# Substitutions in an antibody Fv designed against a protein adenylyltransferase

The surface covered by this antibody Fv on its target, a protein adenylyltransferase, combined two kinds of chemistry. Acidic side chains clustered on strands and neighbouring loops, while nearby helices presented aromatic and aliphatic patches. All structures and effects on binding described here were computed, and none was tested by experiment.

Target sequence: MYVIETLRRHGKEIRERFSVRRMGVFGSYARGDQREGSDVDILVEFDKPTFDNFMDLSIYLKDLLGKEVDLVTPNSLSPYIRPMVEKEVVWCG

Starting design: VH: QVQLVQSGAEVKKPGASVKVSCKASGYTVGGYRIHWVRQAPGQGLEWVGWIKLDSILLFYAQKFRGRVTMTRDTSISTAYMELSRLRSDDTAVYYCARPLSSSVYRALAYWGRGTLVTVSS VL: QAVLTQPPSVSGAPGQRVTISCTGSSSNPEAFAIVHWYQQLPGTAPKLLIYGNNKRPSGVPDRFSGSKSGTSASLAITGLQAEDEADYYCQSDDEFLNITVFGGGTQLTVL

The predicted pose of the binder on its target:
């Protein structure tokens, strides 16, 4: 299953159900060097950043991808690494 | 079964550094954060930070920024925590721990046995 | 910064019910959305007891339960047994800042 393509295909539902402004993949799945069992690192920007939107999106993505997902927001990134993550991310819409 | 195997006890002098290891096994390694939590004698749990084995992601608790460095060696599924400029109040058991999930609830479900670091003159 | 406050100690007799509180204070309105609980027996690593406010991992007896209302969480232990004598910690994450906070711990004594 192609993670980035799958997320792009569901982009409208993700934006509408969870108030997502945009979402992208970084880490091993963005570089293409993932191993079996690697989780998916996802950077998300919410229009309405609530606990429910965060948790419901996390549950939705785990079910959709059949993989563990590490969902982060820009403000949850360490200042040491935020610029590097933002350069690496492949946006899915 | 998930196992986190930590390096052995260390005795250090003030001003030195210590590097503690945590080898992960029993699951597909690299998908989860590894947290570091310490506990001074007779005291509570204190979060130090986390590192992810398969990405650049890491985060240090504010108290430890400038003194802690977390690194990894993915070829042997091992996380490291290094604490520099040690003081006597850094004497503690240092635990590594893995969350239950990275997608839903990040409760620390799996713990190493701990590494005692003693800092004394 | 988020702070989790627990009573330093609680006690109960065998067979009784005890509760341990965990109260959060924070300037962040999304703090304390989820609380987890750990049991730490003397000389051992902490063990996950309750996650997601009220969920039990496999192997944890149903006499342990958790609840949460607003910024206050509670761990309840019914049918208290001698082996329940331990330290108990609550934990909350600030998911938007990726910060983990532990409560100060509660020593449970079984009389």
């Amino acid at each position: 299953m192609y993670v980035i393509e799958t997320l792009r295909r569901h982009g409208k539902e993700i934006r509408e159900r969870f108030s997502v402004r945009r979402m992208g993949v970084f880490g091993s799945y963005a570089r293409g060097d993932q191993r079996e069992g690697s989780d998916v690192d996802i950077l998300v920007e919410f229009d309405k950043p609530t606990f429910d939107n965060f948790m419901d999106l996390s549950i939705y993505l785990k079910d959709l991808l059949g993989k563990e997902v590490d969902l982060v927001t820009p403000n949850s990134l360490s200042p040491y690494i935020r610029p590097m993550v933002e350069k690496e991310v492949v946006w899915c819409g | 079964q998930v196992q986190l195997v930590q390096s052995g006890a260390e005795v250090k002098k003030p001003g030195a550094s210590v590097k503690v290891s945590c080898k992960a096994s029993g699951y597909t390694v690299g998908g989860y954060r590894i947290h570091w939590v310490r506990q001074a004698p007779g005291q509570g749990l204190e979060w130090v930070g986390w590192i992810k084995l398969d990405s650049i992601l890491l985060f240090y608790a504010q108290k430890f920024r400038g003194r802690v460095t977390m690194t990894r060696d993915t070829s042997i599924s091992t996380a490291y925590m290094e604490l520099s400029r040690l003081r006597s109040d850094d004497t503690a058991v240092y635990y590594c721990a893995r969350p239950l999930s990275s997608s839903v609830y990040r409760a620390l479900a799996y713990w190493g046995r701990g590494t005692l670091v003693t800092v004394s003159s | 910064q988020a702070v989790l406050t627990q009573p330093p100690s609680v006690s109960g007799a065998p067979g009784q019910r005890v509760t341990i509180s965990c109260t959060g204070s924070s300037s962040n309105p999304e703090a304390f959305a989820i609380v987890h609980w750990y049991q730490q027996l003397p000389g051992t690593a902490p063990k996950l007891l309750i996650y997601g406010n009220n969920k039990r991992p496999s192997g944890v007896p149903d006499r342990f339960s958790g609840s949460k209302s607003g910024t206050s969480a509670s761990l309840a232990i019914t049918g208290l047994q001698a082996e329940d004598e331990a330290d108990y910690y609550c934990q909350s994450d600030d998911e938007f800042l990726n910060i983990t906070v532990f409560g100060g711990g509660t020593q449970l004594t079984v009389l």

Residues were numbered sequentially along each chain, and those of the binder are marked VH or VL. In the starting model, VH faced the acidic cluster of target Asp39, Asp41, Glu68 and Asp70, along with a hydrophobic patch around target Phe26 and Ile81. VL covered target Phe51, Phe54 and Ser76. Each trial was built on and compared with the current lead, initially the starting design.

## Trial 1. VH Tyr32 and Lys52

Introducing phenylalanine in place of VH Tyr32 and proline in place of VH Lys52 was predicted to make binding much weaker, and neither was kept. VH Tyr32 had made no stable contact, whereas VH Lys52 in CDR-H2 had formed salt bridges with target Asp39, Asp41 and Asp70. The variant could not be placed reliably on the target. Losing the positive charge was a likely cause, although the two substitutions were not separated and proline can also distort a loop.

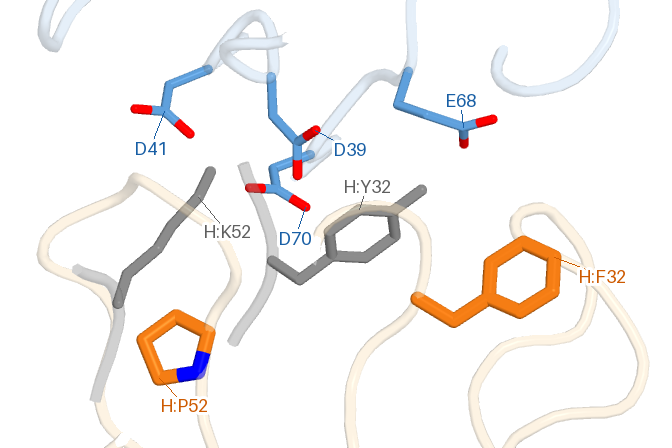
Proline in place of VH Lys52 and phenylalanine in place of VH Tyr32, with old side chains in gray, new ones in orange, and target Asp39, Asp41, Glu68 and Asp70 in blue. Throughout, dashed lines are the polar contacts of just the one model drawn; the discussion ignores those that don't recur across predictions.

## Trial 2. VL Leu97 and Asn98

With asparagine in place of VL Leu97 and tyrosine in place of VL Asn98, the computed outcome was a complex of about the same stability. In CDR-L3, either residue at VL position 97 only grazed target Asn75 and Ser76. VL Tyr98 gave up the asparagine's hydrogen bonds to target Ser76, but still lay against it, reached target Val72 and bonded to the backbone of target Leu71. VH Ser103 lost its hydrogen bond to the backbone of target Val69. Gains and losses may have cancelled, and the current lead stood.

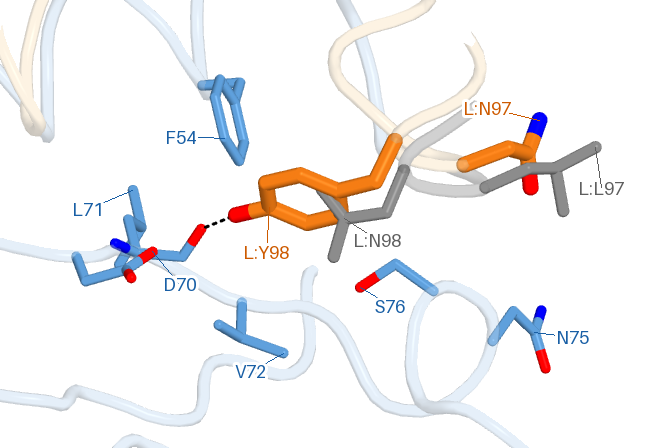
Tyrosine in place of VL Asn98 and asparagine in place of VL Leu97, near target Leu71, Val72, Asn75 and Ser76.

## Trial 3. VH Leu57 and VL Asn98

The binder was modified with isoleucine in place of VH Leu57 and arginine in place of VL Asn98, and its predicted affinity fell. VH Ile57 kept the contacts with target Phe26 and Ile81 and added target Leu77. VL Arg98 rested on target Ser76 without hydrogen bonding, and VH Ser103 again lost its bond to target Val69. Unlike tyrosine, arginine supplied no replacement bond, which may have contributed, though the isoleucine could not be excluded as a cause. Both were dropped.

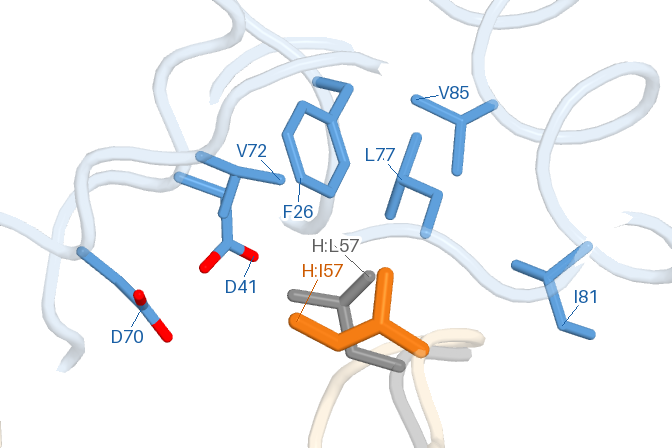
Isoleucine in place of VH Leu57, near target Phe26, Leu77 and Ile81.

## Trial 4. VH Lys52

With valine in place of VH Lys52, modelled binding went down sharply. The salt bridges to target Asp39, Asp41 and Asp70 could not be made by a short, uncharged side chain, and no dependable binding arrangement emerged. This single substitution suggested that a long, positive side chain at this position anchored the Fv to the acidic cluster. The lysine was retained.

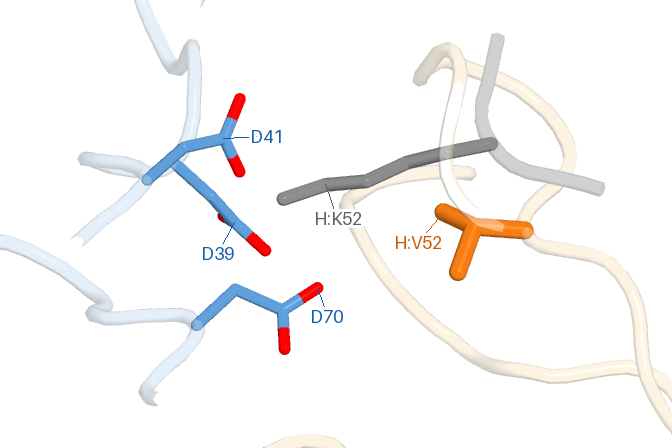
Valine in place of VH Lys52, opposite target Asp39, Asp41 and Asp70.

## Trial 5. VH Thr28

Were histidine adopted in place of VH Thr28, the target was expected to be held about equally tightly. Both side chains sat against target Gly37 from CDR-H1, and histidine added a hydrogen bond to the backbone of target Glu36. Elsewhere, VL Phe96 gained contact with target Phe51, while VH Ser103 lost its bond to target Val69. The position appeared to tolerate a larger polar residue without profiting from it, and the substitution was not carried forward.

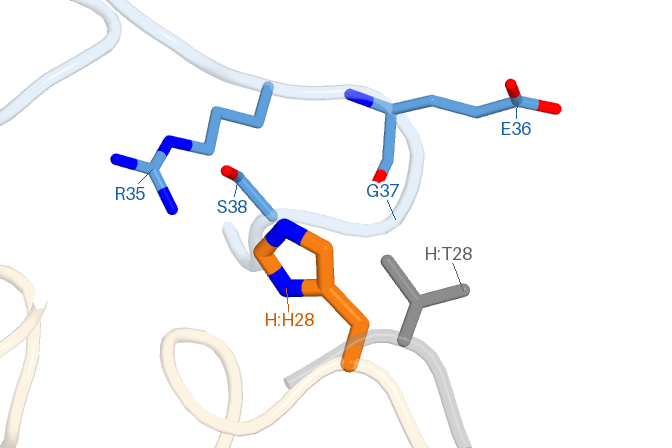
Histidine in place of VH Thr28, beside target Arg35, Glu36, Gly37 and Ser38.

## Trial 6. VH Gly31 and VL Asp93

Introducing serine in place of VH Gly31 and asparagine in place of VL Asp93 was predicted to tighten binding, and this variant became the current lead. The glycine had scarcely reached target Asp39. Serine settled against it and hydrogen bonded to the backbone of target Gly37 and Asp39, as suits a small hydroxyl side chain beside an exposed loop. VL position 93 made no lasting contact in either form. The serine offered the more visible explanation, but neither substitution was tested alone.

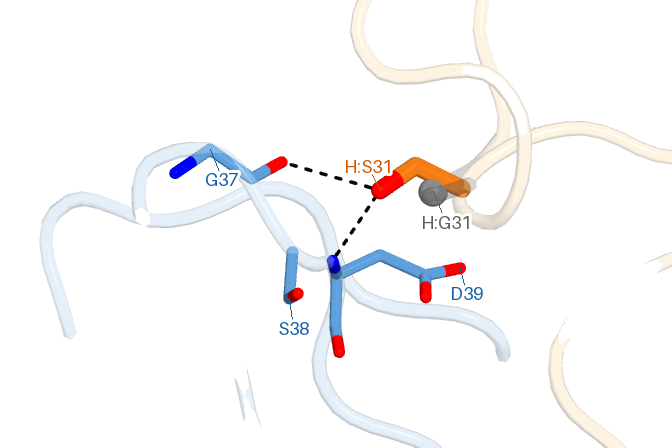
Serine in place of VH Gly31, beside target Gly37, Ser38 and Asp39.

## Trial 7. VH Arg33 and Ser103

With threonine in place of VH Arg33 and arginine in place of VH Ser103, the computed outcome was a greatly destabilized complex. VH Arg33 in CDR-H1 had formed a salt bridge with target Asp70, and VH Ser103 in CDR-H3 had hydrogen bonded to target Glu68 and the backbone of target Val69. The variant's position on the target was too uncertain to assign contacts. Loss of the charge pair, crowding by the new arginine, or both could have been responsible. Neither substitution was kept.

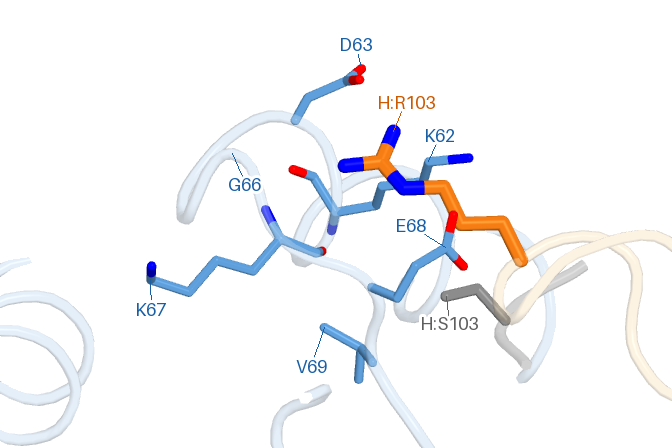
Arginine in place of VH Ser103, with the variant overlaid on the earlier design's pose near target Lys62, Glu68 and Val69.

## Trial 8. VH Arg33 and Leu57

The binder received tyrosine in place of VH Arg33 and isoleucine in place of VH Leu57, and its predicted affinity fell steeply. In the current lead, the arginine paired with target Asp70 and the leucine lay against target Phe26. The variant yielded no trustworthy model of the complex and was discarded. Both trials that removed VH Arg33 had now fared very poorly, which implicated its salt bridge, although each included another substitution.

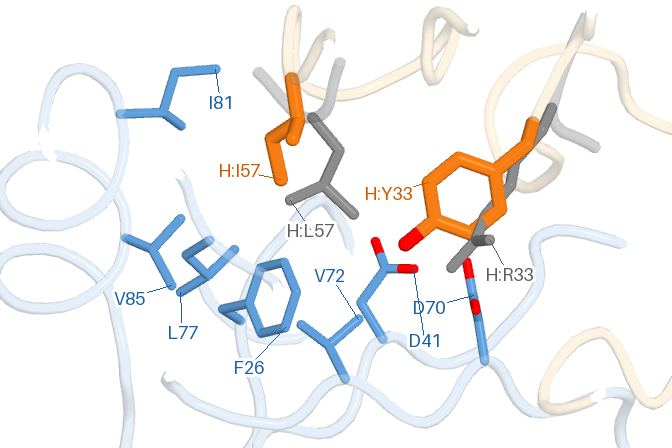
Isoleucine in place of VH Leu57 and tyrosine in place of VH Arg33, near target Phe26, Asp70, Leu77 and Ile81.

## Trial 9. VH Asp54

With asparagine in place of VH Asp54, modelled binding went down, so the aspartate stayed. This CDR-H2 residue had sat close to the like charges of target Asp39 and Asp41, while its backbone hydrogen bonded to target Arg31. Asparagine removed the charge conflict but only brushed target Arg31. The lost bond may have outweighed both that relief and the new packing of VH Phe59 against target Leu77 and Ser78 and of VH Ser103 against target Val69.

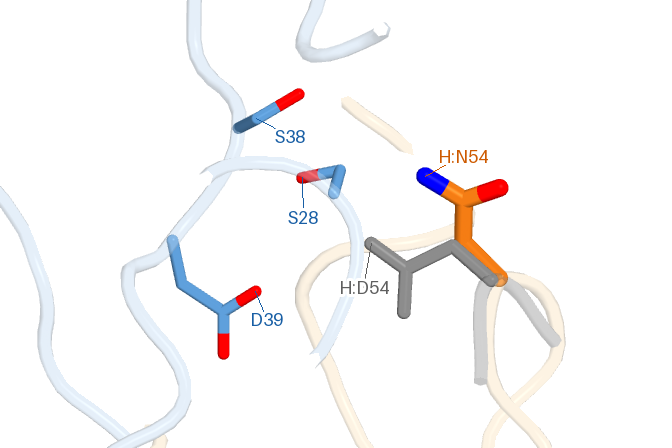
Asparagine in place of VH Asp54, near target Ser28, Ser38 and Asp39.

## Trial 10. VH Ile56 and Ser101

Were leucine adopted in place of VH Ile56 and aspartate in place of VH Ser101, the target was expected to be held about as tightly as before. The isoleucine had touched target Ile81, Met84 and Val85, of which leucine kept only the methionine. VH Asp101 exchanged a hydrogen bond to target Glu68 for a close approach of like charges, while VH Lys52 gained packing against target Asp70. These mostly unfavorable changes did not explain the neutral result. The current lead was unchanged.

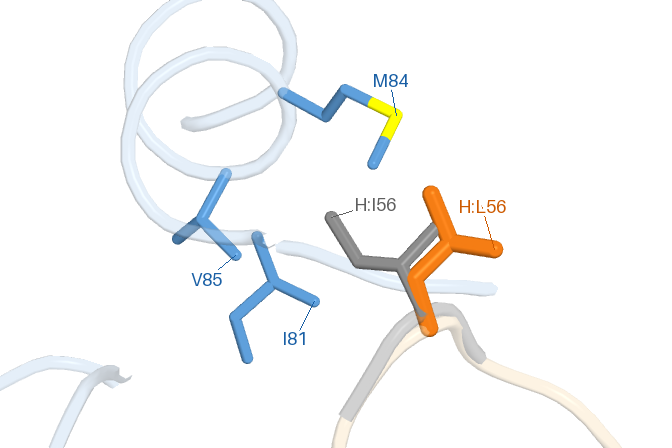
Leucine in place of VH Ile56, near target Ile81, Met84 and Val85.

## Trial 11. VH Gly30 and Leu58

Introducing lysine in place of VH Gly30 and glycine in place of VH Leu58 was predicted to weaken binding, and the pair was set aside. VH Gly30 had lightly touched target Asp39, and lysine found no steady partner. VH Gly58 lost most of the leucine's contact with target Ile81, while VH Asp54 no longer lay close to target Asp41. Glycine may have loosened CDR-H2, but its effect could not be separated from that of the lysine.

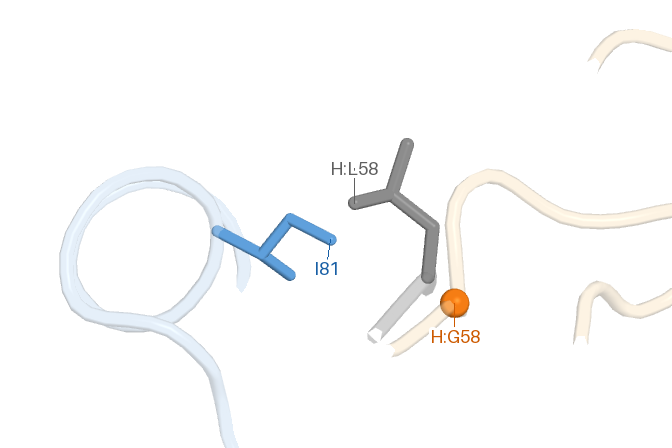
Glycine in place of VH Leu58, near target Ile81.

## Trial 12. VL Ile34

With leucine in place of VL Ile34, the computed outcome was essentially unchanged stability, and the current lead stood. Both isomers packed against target Phe51 from CDR-L1, suggesting that either aliphatic shape suited the ring. Elsewhere, VH Phe59 and Ser103 gained packing and VH Asp54 moved clear of target Asp41, while hydrogen bonds from VH Ser101 to target Glu68 and from VH Ser103 to target Val69 were lost.

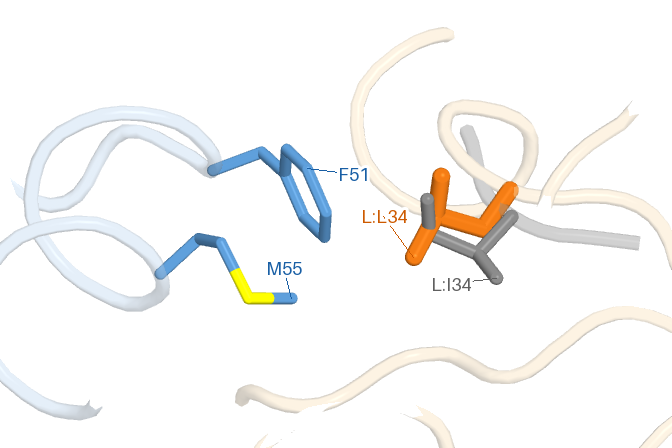
Leucine in place of VL Ile34, near target Phe51 and Met55.

## Trial 13. VH Leu58 and VL Ile34

The binder was modified with isoleucine in place of VH Leu58 and leucine in place of VL Ile34, and its predicted affinity rose. Both entered the current lead. VL Leu34 still met target Phe51, whereas VH Ile58 drew back to a marginal contact with target Ile81. VH Ser103 and VL Asn98 lost bonds to the target backbone, and VL Glu30 lost packing against target Phe51, so the contacts did not account for the gain. Because VL Leu34 alone had been neutral, VH Ile58 probably contributed, either by itself or in combination.

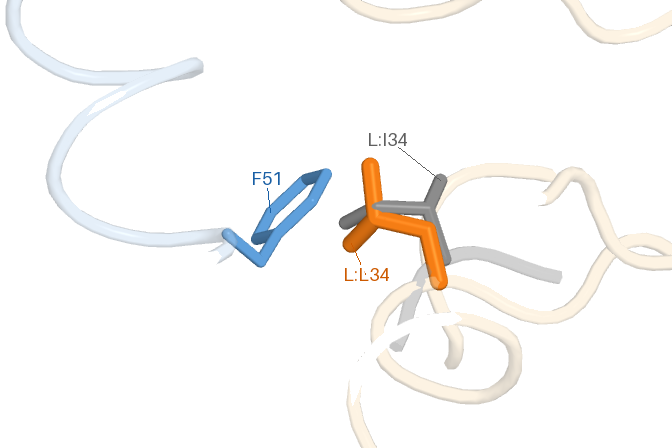
Leucine in place of VL Ile34, beside target Phe51.

## Trial 14. VH Pro99

With leucine in place of VH Pro99, modelled binding went up, and the substitution joined the current lead. Neither residue at this CDR-H3 position made steady contact with the target. In CDR-H1, however, VH Thr28 gained packing against target Arg35 and a bond to the backbone of target Glu36, and the backbone of VH Val29 bonded to target Arg35. VH Ser31 lost packing against target Asp39, and VH Ser102 lost a bond to target Glu68. The benefit was presumably indirect, perhaps because replacing the rigid proline let neighbouring loops resettle.

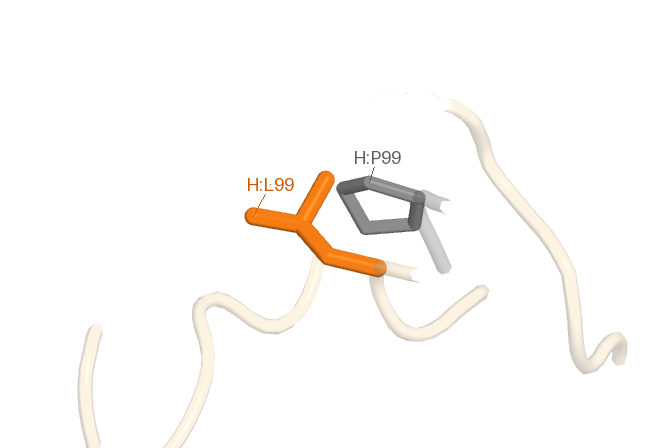
Leucine in place of VH Pro99, with no target residue near enough to be shown.

## Trial 15. VH Asp54

Were asparagine adopted in place of VH Asp54 in this later background, the target was expected to be held about equally tightly. The charge conflict with target Asp39 and Asp41 again disappeared, but this time asparagine made its own hydrogen bond to target Arg31, replacing the backbone bond. VH Thr28 lost its packing against target Arg35. Keeping a link to target Arg31 may explain why the penalty of trial 9 did not recur. The aspartate was retained.

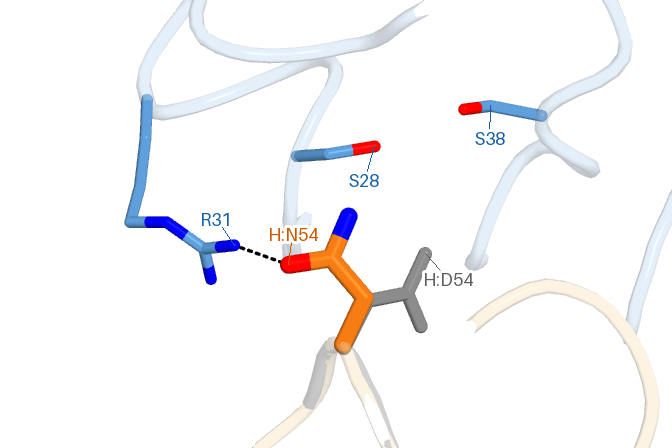
Asparagine in place of VH Asp54, near target Ser28, Arg31 and Ser38.

## Trial 16. VH Phe59 and Ser101

Introducing histidine in place of VH Phe59 and tyrosine in place of VH Ser101 was predicted to make little difference to binding. The phenylalanine had rested on target Ser76 and Leu77, whereas histidine only skimmed target Ser76 and Ser78. Tyrosine replaced a hydrogen bond to target Glu68 with packing. VH Ser103 traded its bonds to that glutamate for contacts with target Val69 and Leu71, VL Asn98 regained a bond to the backbone of target Ser76, and VH Arg106 left target Phe54. The exchanges appeared to balance, and neither substitution was kept.

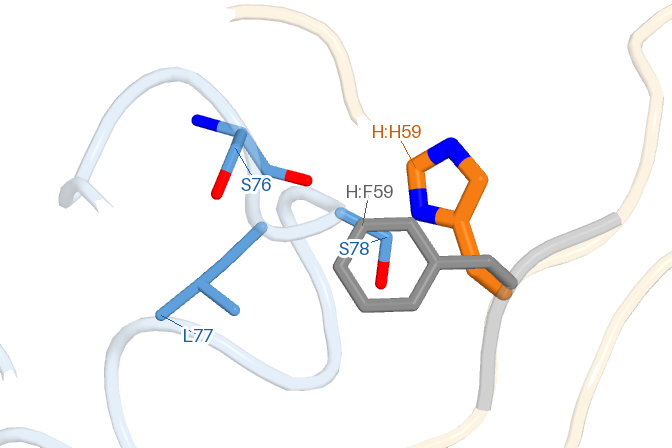
Histidine in place of VH Phe59, near target Ser76, Leu77 and Ser78.

## Trial 17. VH Ile58 and VL Glu95

With glutamate in place of VH Ile58 and leucine in place of VL Glu95, the computed outcome was a complex of similar stability. VH Glu58 made fuller contact with target Ile81 than isoleucine had. VL Leu95 kept the contact with target Phe54 and extended to target Phe51 and Met55, a reasonable match for a nonpolar side chain. The backbone of VH Ser103 gained a bond to target Ser58, and VH Ser102 lost packing against target Asp39. The cost of a charge beside target Ile81 may have offset the added packing. The pair was not carried forward.

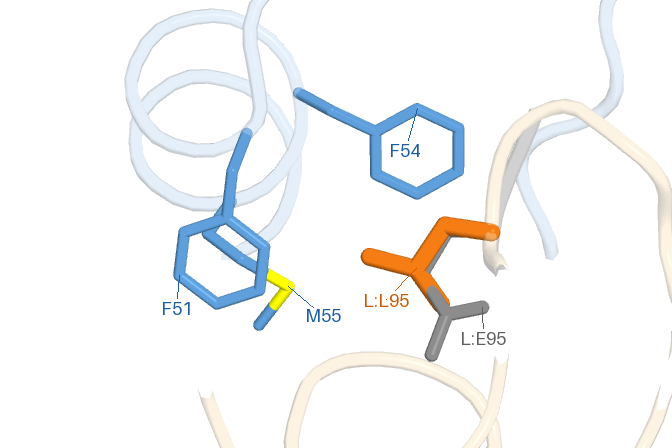
Leucine in place of VL Glu95, near target Phe51, Phe54 and Met55.

## The resulting design and what the predictions favored

The best design overall was that of trial 14, which had a confidently modelled interface and was predicted to bind far better than the starting design. It differed by VH Ser31, Ile58 and Leu99 and by VL Leu34 and Asn93.

Final design: VH: QVQLVQSGAEVKKPGASVKVSCKASGYTVGSYRIHWVRQAPGQGLEWVGWIKLDSILIFYAQKFRGRVTMTRDTSISTAYMELSRLRSDDTAVYYCARLLSSSVYRALAYWGRGTLVTVSS VL: QAVLTQPPSVSGAPGQRVTISCTGSSSNPEAFALVHWYQQLPGTAPKLLIYGNNKRPSGVPDRFSGSKSGTSASLAITGLQAEDEADYYCQSNDEFLNITVFGGGTQLTVL

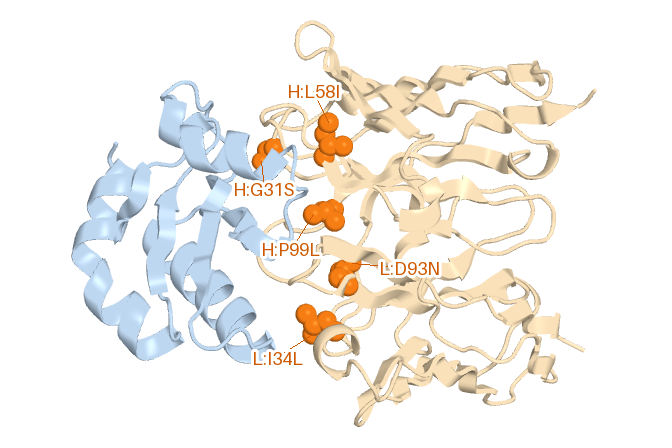
The whole final complex, with the target in pale blue, the binder in pale orange and the side chains that differ from the starting design as orange spheres.

Above all, the predictions favored long, positive side chains facing the acidic cluster. VH Lys52 paired with target Asp39, Asp41 and Asp70, and VH Arg33 and Arg106 also engaged target Asp70. The evidence was direct for VH Lys52, came from paired substitutions for VH Arg33, and was structural only for VH Arg106. Around these charges, small polar residues at VH positions 31 and 101 to 103 supplied hydrogen bonds to target Asp39, Glu68 and the nearby backbone.

The hydrophobic patches were met by nonpolar side chains: VH Ile56 at target Met84 and Val85, VH Leu57 at target Phe26, VL Ala33 and Leu34 at target Phe51, and VL Phe96 at target Phe46, Pro49 and Phe54. The models also favored leucine at VH position 99 and, alongside VL Leu34, isoleucine at VH position 58, although these VH residues made little or no contact. Hydrogen bonding from VL position 98, and from VH position 54 to target Arg31, appeared worth preserving.

The predictions argued most strongly against removing the positive charge at VH position 52 or 33. More tentatively, because each came with another substitution, they disfavored arginine at VH position 103 or VL position 98, isoleucine at VH position 57, and VH Lys30 with Gly58. Neither extra contacts nor relief of an apparent charge conflict was enough in itself to improve predicted binding.